User: The target is protein N-terminal glutamine amidohydrolase from Endopterygota.

Target sequence: MSTNNDANLIIFPNIAECSYVSCYCEENVWKLCELVKKTHPRELSKCYAVFVSNDRRTVPLWRQKAGRDEDKLVIWDYHVFFMHNPSPHRCLVFDLDTTLPFPTYFHKYVTETFRSDHAVPPEHRRFFRVIPAETYLEEFSSDRRHMRRPDGSWIKPPPSYPPIQTAGKEIIIIKLFYE

Starting nanobody, numbered sequentially along the chain: QVQLVESGGGSVQAGGSLRLSCAASGNILNGWAVGWFRQAPGKEREGVAALVPGFRKPYYADSVKGRFTVSLDNAKNTVYLQMNSLKPEDTALYYCAAMRIRKGYDPLEPEEYDYWGQGTQVTVSA

Here is the predicted structure of the unmutated complex.
Amino acid sequence: MSTNNDANLIIFPNIAECSYVSCYCEENVWKLCELVKKTHPRELSKCYAVFVSNDRRTVPLWRQKAGRDEDKLVIWDYHVFFMHNPSPHRCLVFDLDTTLPFPTYFHKYVTETFRSDHAVPPEHRRFFRVIPAETYLEEFSSDRRHMRRPDGSWIKPPPSYPPIQTAGKEIIIIKLFYE
Amino acid sequence: QVQLVESGGGSVQAGGSLRLSCAASGNILNGWAVGWFRQAPGKEREGVAALVPGFRKPYYADSVKGRFTVSLDNAKNTVYLQMNSLKPEDTALYYCAAMRIRKGYDPLEPEEYDYWGQGTQVTVSA
């Protein structure tokens, strides 16, 4: 019986098998989409890359491993996480940077990670861009220029693999957040 | 371009207080982090306190929590470090620094910061 636990599927059962490079969340999420295409192709149409930022590129996020305090708060220019939404009642977030479980139900993830909009000044309230995983795989290209200092050195070590290049090239970090 | 000028350093006896000021020329109100750092003789520069303008929860090194308070005066474009209950080990050259917010930064790590003031000396005698 192949359908016994389809309603309970965990699309990434082992976090250790997911590609991860610290500070390159957009590429980590792209690699998660690629993994879904290989391992669960019928689920790909139910997967999304979710970009979060704000007009000030100053986004408070709680429960991040990189946070220094008990609340694990960071303030970043943007963040990207993976979402699997196989049914109206099942929406799971797979965030490689969170201290929350991998995965976490969407409502709990949002409540814990973003808190209330009243917890932040109005000009720093977050906006979300939801991109279907299929679209992300076809149109995202790594533009690592935002991670370079003027002297050419890296702010954070890049992935060992070459920059992701897709035929579409419509989704580029510098274009989304810096133009 | 951001330029930072510290002031308010001096000598004080243990248990005393000082307030450091960091006057900024340039926009540090949107999308920036501002921090205070210190360097004692023979030691590496270390983070003391930091804030992001507009947020209510600044960052502090464990060694200064409860004794130091960082704050911002938007009208004067000036960041302050109120230092209370000073100890001889707080003796150092204190720097103000600023950086554009970006993913993966550590608000108390000196290597993250791009713009630096010249520093102001704080000496705490026993």

Expert: All structures and binding effects here are predictions, and none of these binders has been made or tested.

User: What does p.Arg102Tyr + p.Gly104Ile do?

Expert: In CDR3, Arg102 rests on target Ile155 near the like-charged Arg149, and Gly104's backbone hydrogen-bonds to target Lys156. The variant ranks far worse than the starting design, our reference. No reliable pose emerges; branched isoleucine might crowd the loop, but either edit could be responsible.

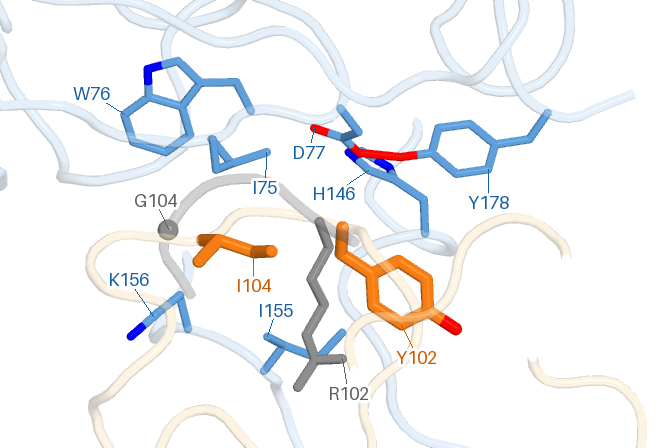
The p.Arg102Tyr + p.Gly104Ile site with Trp76, Ile155 and Lys156, showing old side chains in gray, new ones in orange and target residues in blue. In every panel, a dashed line is a polar contact in that particular model; the text goes by what most predictions agree on, which may be fewer bonds.

User: And p.Arg102Tyr + p.Lys103Leu + p.Tyr105Leu?

Expert: Besides Arg102, this replaces Lys103, which lies against target Cys23, Cys25 and Trp76 and hydrogen-bonds to Asp77, Tyr78 and His79. Tyr105 hydrogen-bonds to the target's Ile75 backbone. The ranking is far worse, with no dependable placement. Leucine side chains cannot hydrogen-bond, which may matter at both positions.

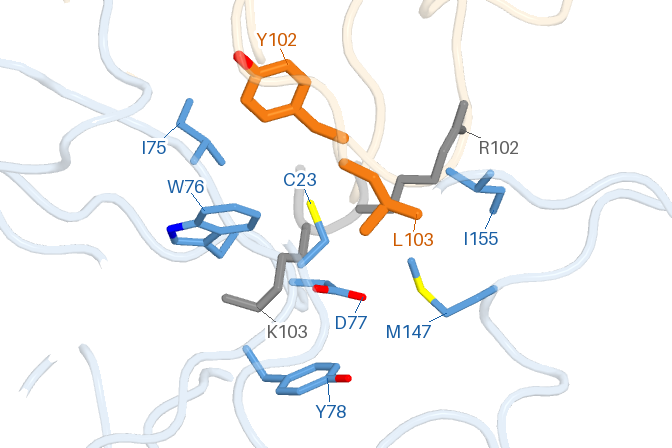
Edits p.Lys103Leu + p.Arg102Tyr beside target Cys23, Trp76 and Ile155.

User: What about p.Tyr59Phe + p.Tyr105Phe?

Expert: Tyr59 in CDR2 only grazes target Arg68 and Leu73 to Ile75, while Tyr105 bonds to Ile75. This pair ranks far worse, leaving the pose uncertain. Only hydroxyls are removed, and Tyr105's is the likelier loss because it has a clear partner.

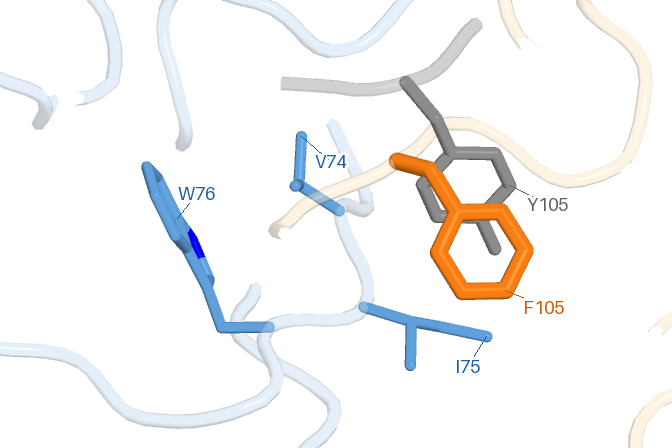
Edit p.Tyr105Phe near target Val74, Ile75 and Trp76.

User: How does p.Arg56Gly + p.Lys57Leu + p.Lys103Ser + p.Gly104Ser fare?

Expert: In CDR2, Arg56 has no lasting contact, while Lys57 touches target Asp69 and forms a salt bridge with Asp71. Lys103 and Gly104 hold the CDR3 contacts already described. The variant ranks far worse and has no trustworthy pose. Serine is probably too short to fill Lys103's pocket, and leucine cannot keep the salt bridge.

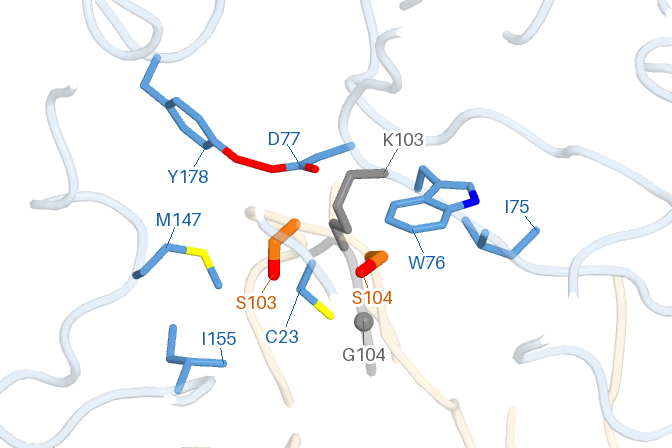
Edits p.Lys103Ser + p.Gly104Ser with target Cys23, Trp76 and Asp77.

User: Take p.Arg56Lys + p.Arg102Lys + p.Asp106Leu.

Expert: Both arginine sites keep their charge, whereas Asp106 gives up a salt bridge to target Arg68. The result ranks far worse, without a settled pose. The lost charge pair is a plausible cause, though it is not isolated.

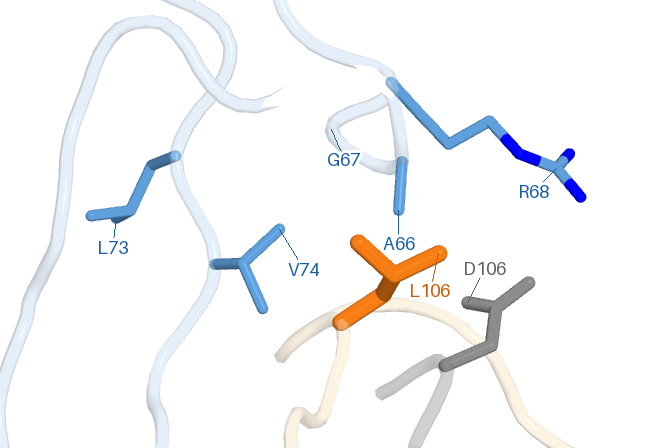
Edit p.Asp106Leu beside target Ala66, Arg68 and Leu73.

User: What happens with p.Ile101Met + p.Gly104Arg + p.Leu108Gln?

Expert: Ile101 nestles against target Thr58, Ile75 and Trp76, Gly104 bonds to Lys156, and Leu108 leans on Arg68. Together the edits rank far worse. No convincing complex forms, perhaps because hydrophobic packing changes while a long cation enters near target Lys156.

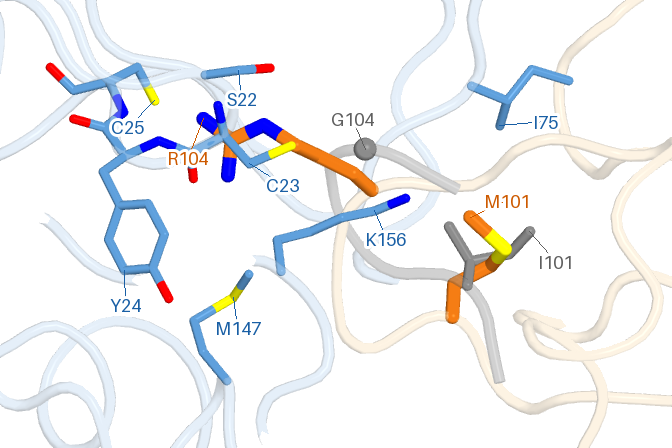
Edits p.Gly104Arg + p.Ile101Met laid onto the reference's pose, with target Cys23, Ile75 and Lys156.

User: And p.Ile101Thr + p.Tyr105Phe + p.Leu108Glu?

Expert: These residues contact the target's Ile75 strand and Arg68. Again the ranking is far worse and the pose unresolved. Threonine offers less hydrophobic surface and Tyr105's hydroxyl is gone, which may outweigh any attraction between glutamate and target Arg68.

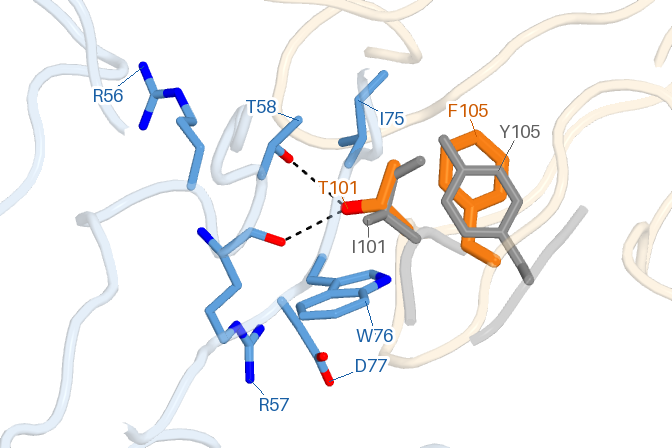
Edits p.Ile101Thr + p.Tyr105Phe with target Thr58, Ile75 and Trp76.

User: What of p.Gly54Tyr + p.Tyr59Met?

Expert: Gly54 in CDR2 brushes target Pro121 and His124, and Tyr59 is similarly peripheral. This variant ranks about level, so the reference stays. Tyr54 lies against target Pro121, Glu123 and His124 and hydrogen-bonds to Glu123, while Met59 has no steady partner. Either these edge contacts matter little or the effects cancel.

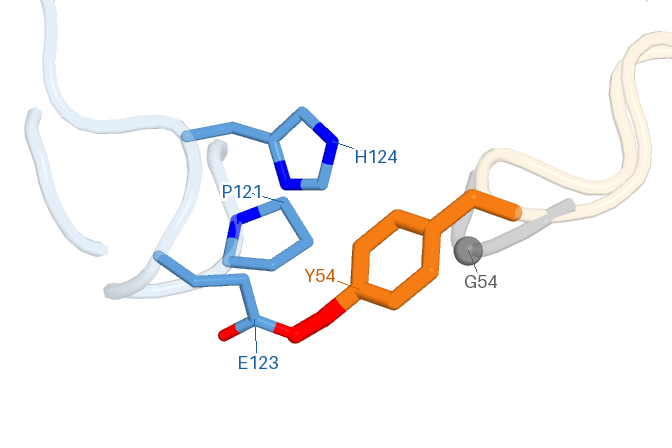
Edit p.Gly54Tyr beside target Pro121, Glu123 and His124.

User: How about p.Ile101Leu + p.Lys103Leu?

Expert: Both original residues touch target Trp76, and Lys103 also makes polar contacts in its pocket. The pair ranks far worse, with no credible pose. Leucine at 103 probably leaves polar groups unsatisfied, although altered branching at 101 could contribute.

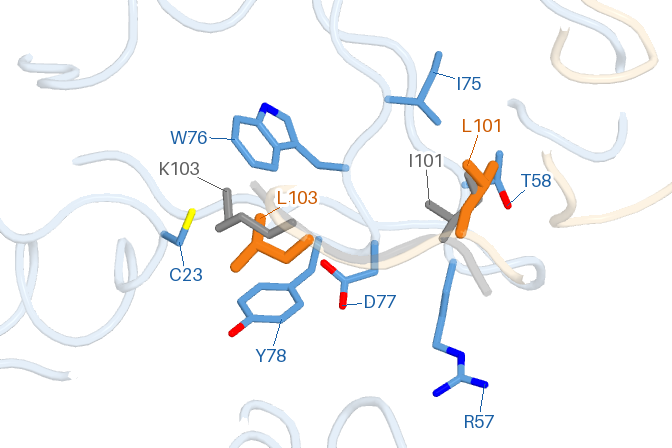
Edits p.Lys103Leu + p.Ile101Leu with target Thr58, Trp76 and Tyr78.

User: What does p.Lys103Arg + p.Pro107Ser give?

Expert: Lys103 occupies the pocket by target Cys25, and Pro107 rests on target Arg68. This one ranks worse. Arg103 gains a salt bridge to target Asp77 and hydrogen-bonds to Cys23 and Tyr78, but Ser107 loses contact. Binder Ile101 leaves target Trp76, and the hydrogen bonds from Gly104 and Tyr105 disappear. A bulkier side chain or the missing proline may shift the loop.

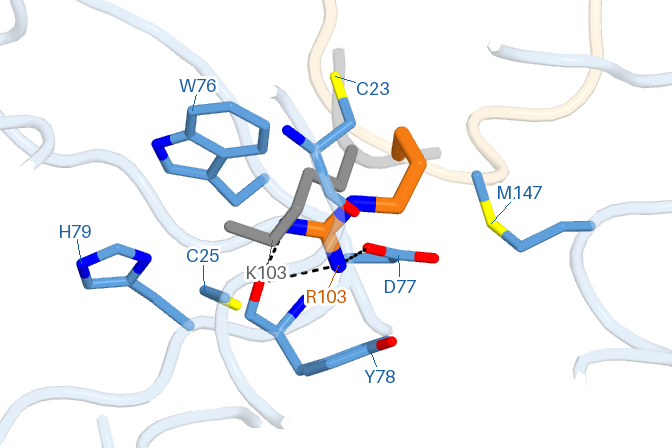
Edit p.Lys103Arg among target Cys23, Asp77 and Tyr78.

User: And p.Tyr59Phe + p.Arg100Trp + p.Lys103Val?

Expert: Tyr59 makes only glancing contact, Arg100 sits near the like-charged target Arg57, and Lys103 fills its pocket. The combination ranks far worse and cannot be placed reliably. Any relief of repulsion may be outweighed by short, nonpolar valine in the pocket.

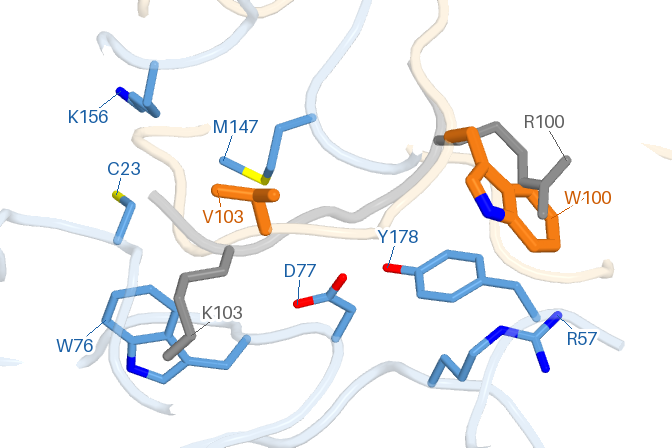
Edits p.Lys103Val + p.Arg100Trp with target Cys23, Arg57 and Trp76.

User: What about p.Phe55Leu + p.Lys103Gln?

Expert: Phe55 in CDR2 covers target Thr58, Pro60, Ile75, Val120, Pro121 and His124, while Lys103 reaches His79. The variant ranks better and becomes the reference. Leu55 touches target Pro60, Trp62 and Val120. Gln103 keeps the pocket packing and hydrogen-bonds to the target's Cys23 and Cys25 backbones, Glu26, Asp77 and Tyr78. Binder Asp114 gains a salt bridge to target Arg149, while Gly104's bond to Lys156 goes. An amide both donates and accepts hydrogen bonds, which likely suits this pocket, though Leu55 may share the credit.

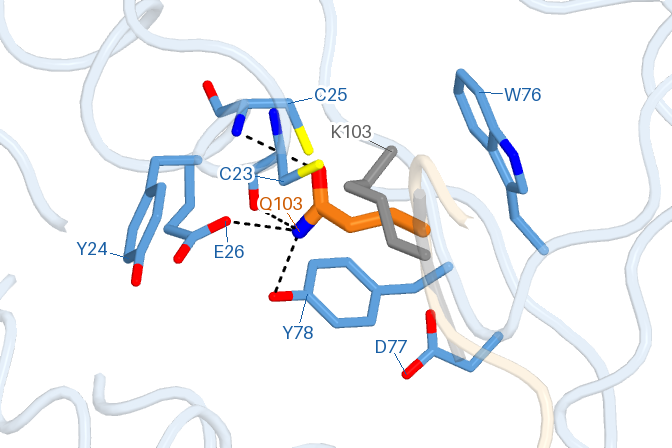
Edit p.Lys103Gln among target Cys23, Cys25, Glu26 and Tyr78.

User: From there, what does p.Gly31Arg + p.Gly54Ala + p.Lys57Tyr + p.Gly104Asn do?

Expert: In this reference, Gly31 in CDR1 skims target Arg56 and Thr58, Gly54 skims Thr58, Pro121 and His124, and Gly104 skims Cys23, Trp76 and Lys156. Lys57 pairs with target Asp69 and touches Leu73. The set ranks better, and all four edits carry forward.

Asn104 fits against target Cys23 and Trp76, hydrogen-bonding to the Cys23 backbone and Asp97. Tyr57 hydrogen-bonds to target Asp69 and covers Leu73 and Ile75. Arg31 lies along target Arg57 despite their like charges and bonds to the Glu179 backbone, while Ala54 remains marginal. Filling underused space probably helps, but no edit is isolated.

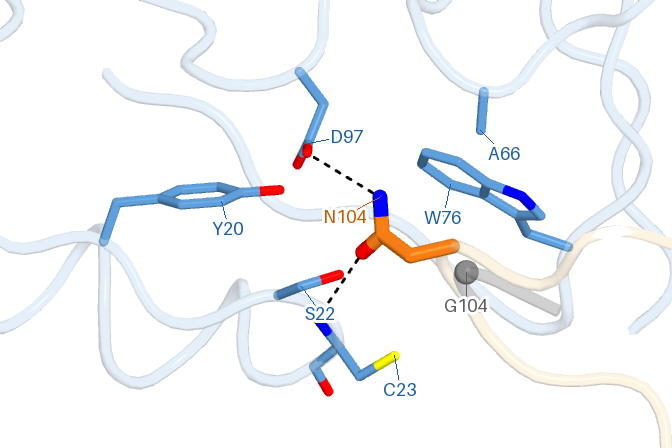
Edit p.Gly104Asn beside target Cys23, Trp76 and Asp97.

User: And p.Asn30Asp + p.Ala33Val + p.Asn104Asp?

Expert: Asn30 hydrogen-bonds to target Arg56, Ala33 has no stable contact, and Asn104 bonds to target Cys23 and Asp97. Ranking better, this variant takes over as reference. Asp104 keeps the Cys23 bond and adds one to target Ser22, though it sits near the like-charged Asp97. Neither Asp30 nor Val33 holds a contact; binder Ile101 regains target Thr58, and Arg31 loses its Glu179 bond. These mixed changes do not clearly explain the gain.

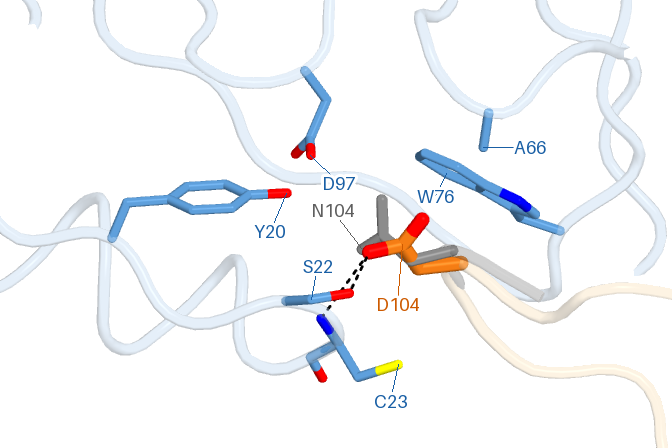
Edit p.Asn104Asp near target Ser22, Cys23 and Asp97.

User: How does p.Arg31Asn + p.Ala54His + p.Asp104Trp + p.Glu111Gln compare?

Expert: Arg31 lies on target Arg57, and Asp104 bonds to target Ser22 and Cys23. Ala54 hardly reaches target Thr58 and His124, and Glu111 just grazes Arg149. The variant ranks far worse, so the reference stands.

Asn31 still touches target Arg57, His54 and Asp30 engage target Arg56, and Gln111's backbone bonds to Arg149. Trp104 spreads over target Ser22, Cys23, Ala66 and Trp76 and bonds to Asp97 and Lys156. However, Asp104's hydrogen bonds are gone, as is Gln103's to the target's Cys25 backbone. The large ring may unseat its neighbor, a cost that added contacts apparently cannot repay.

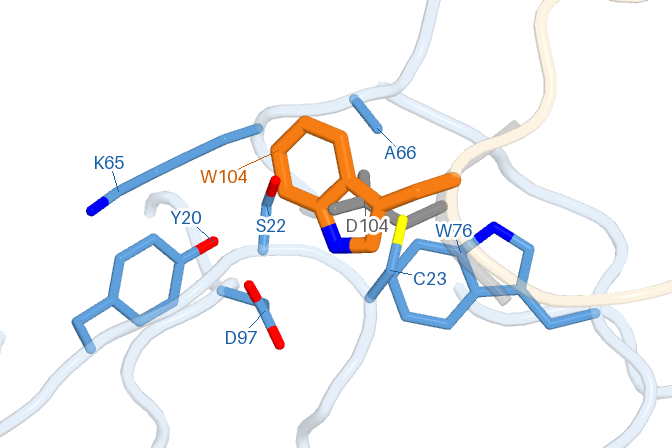
Edit p.Asp104Trp with target Ser22, Cys23, Ala66 and Trp76.

User: Which design is best overall?

Expert: The one carrying p.Asn30Asp + p.Gly31Arg + p.Ala33Val + p.Gly54Ala + p.Phe55Leu + p.Lys57Tyr + p.Lys103Gln + p.Gly104Asp ranks far better than the start, with a confidently predicted interface.

Its sequence: QVQLVESGGGSVQAGGSLRLSCAASGNILDRWVVGWFRQAPGKEREGVAALVPALRYPYYADSVKGRFTVSLDNAKNTVYLQMNSLKPEDTALYYCAAMRIRQDYDPLEPEEYDYWGQGTQVTVSA

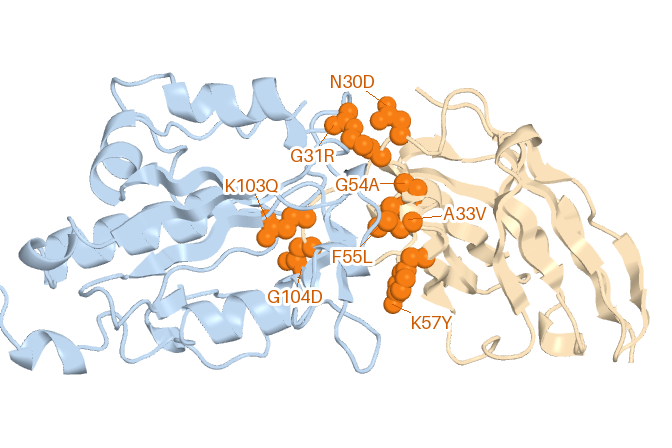
The whole final complex, with the target pale blue, the binder pale orange and side chains that differ from the start as orange spheres.

User: What does this target want from a binder?

Expert: The predictions favor a CDR3 combining snug packing with hydrogen bonds to the target's backbone. That means glutamine at 103 by target Cys25, a compact asparagine or aspartate at 104 by Cys23, and tyrosine at 105 bonding to Ile75. Binder Ile101 supplies hydrophobic contact with target Ile75 and Trp76, supported by Val52, Leu55 and Tyr57 around Ile75.

At the rim, binder Asp106, Glu112 and Asp114 pair with target Arg68, Lys156 and Arg149, respectively, and binder Pro107 and Leu108 rest on Arg68.

The predictions disfavor short or nonpolar residues at 103, bulky ones at 104, replacing Ile101, and removing Tyr105's hydroxyl or Asp106's charge. Every variant combines edits, so these preferences are inferences from groups of changes.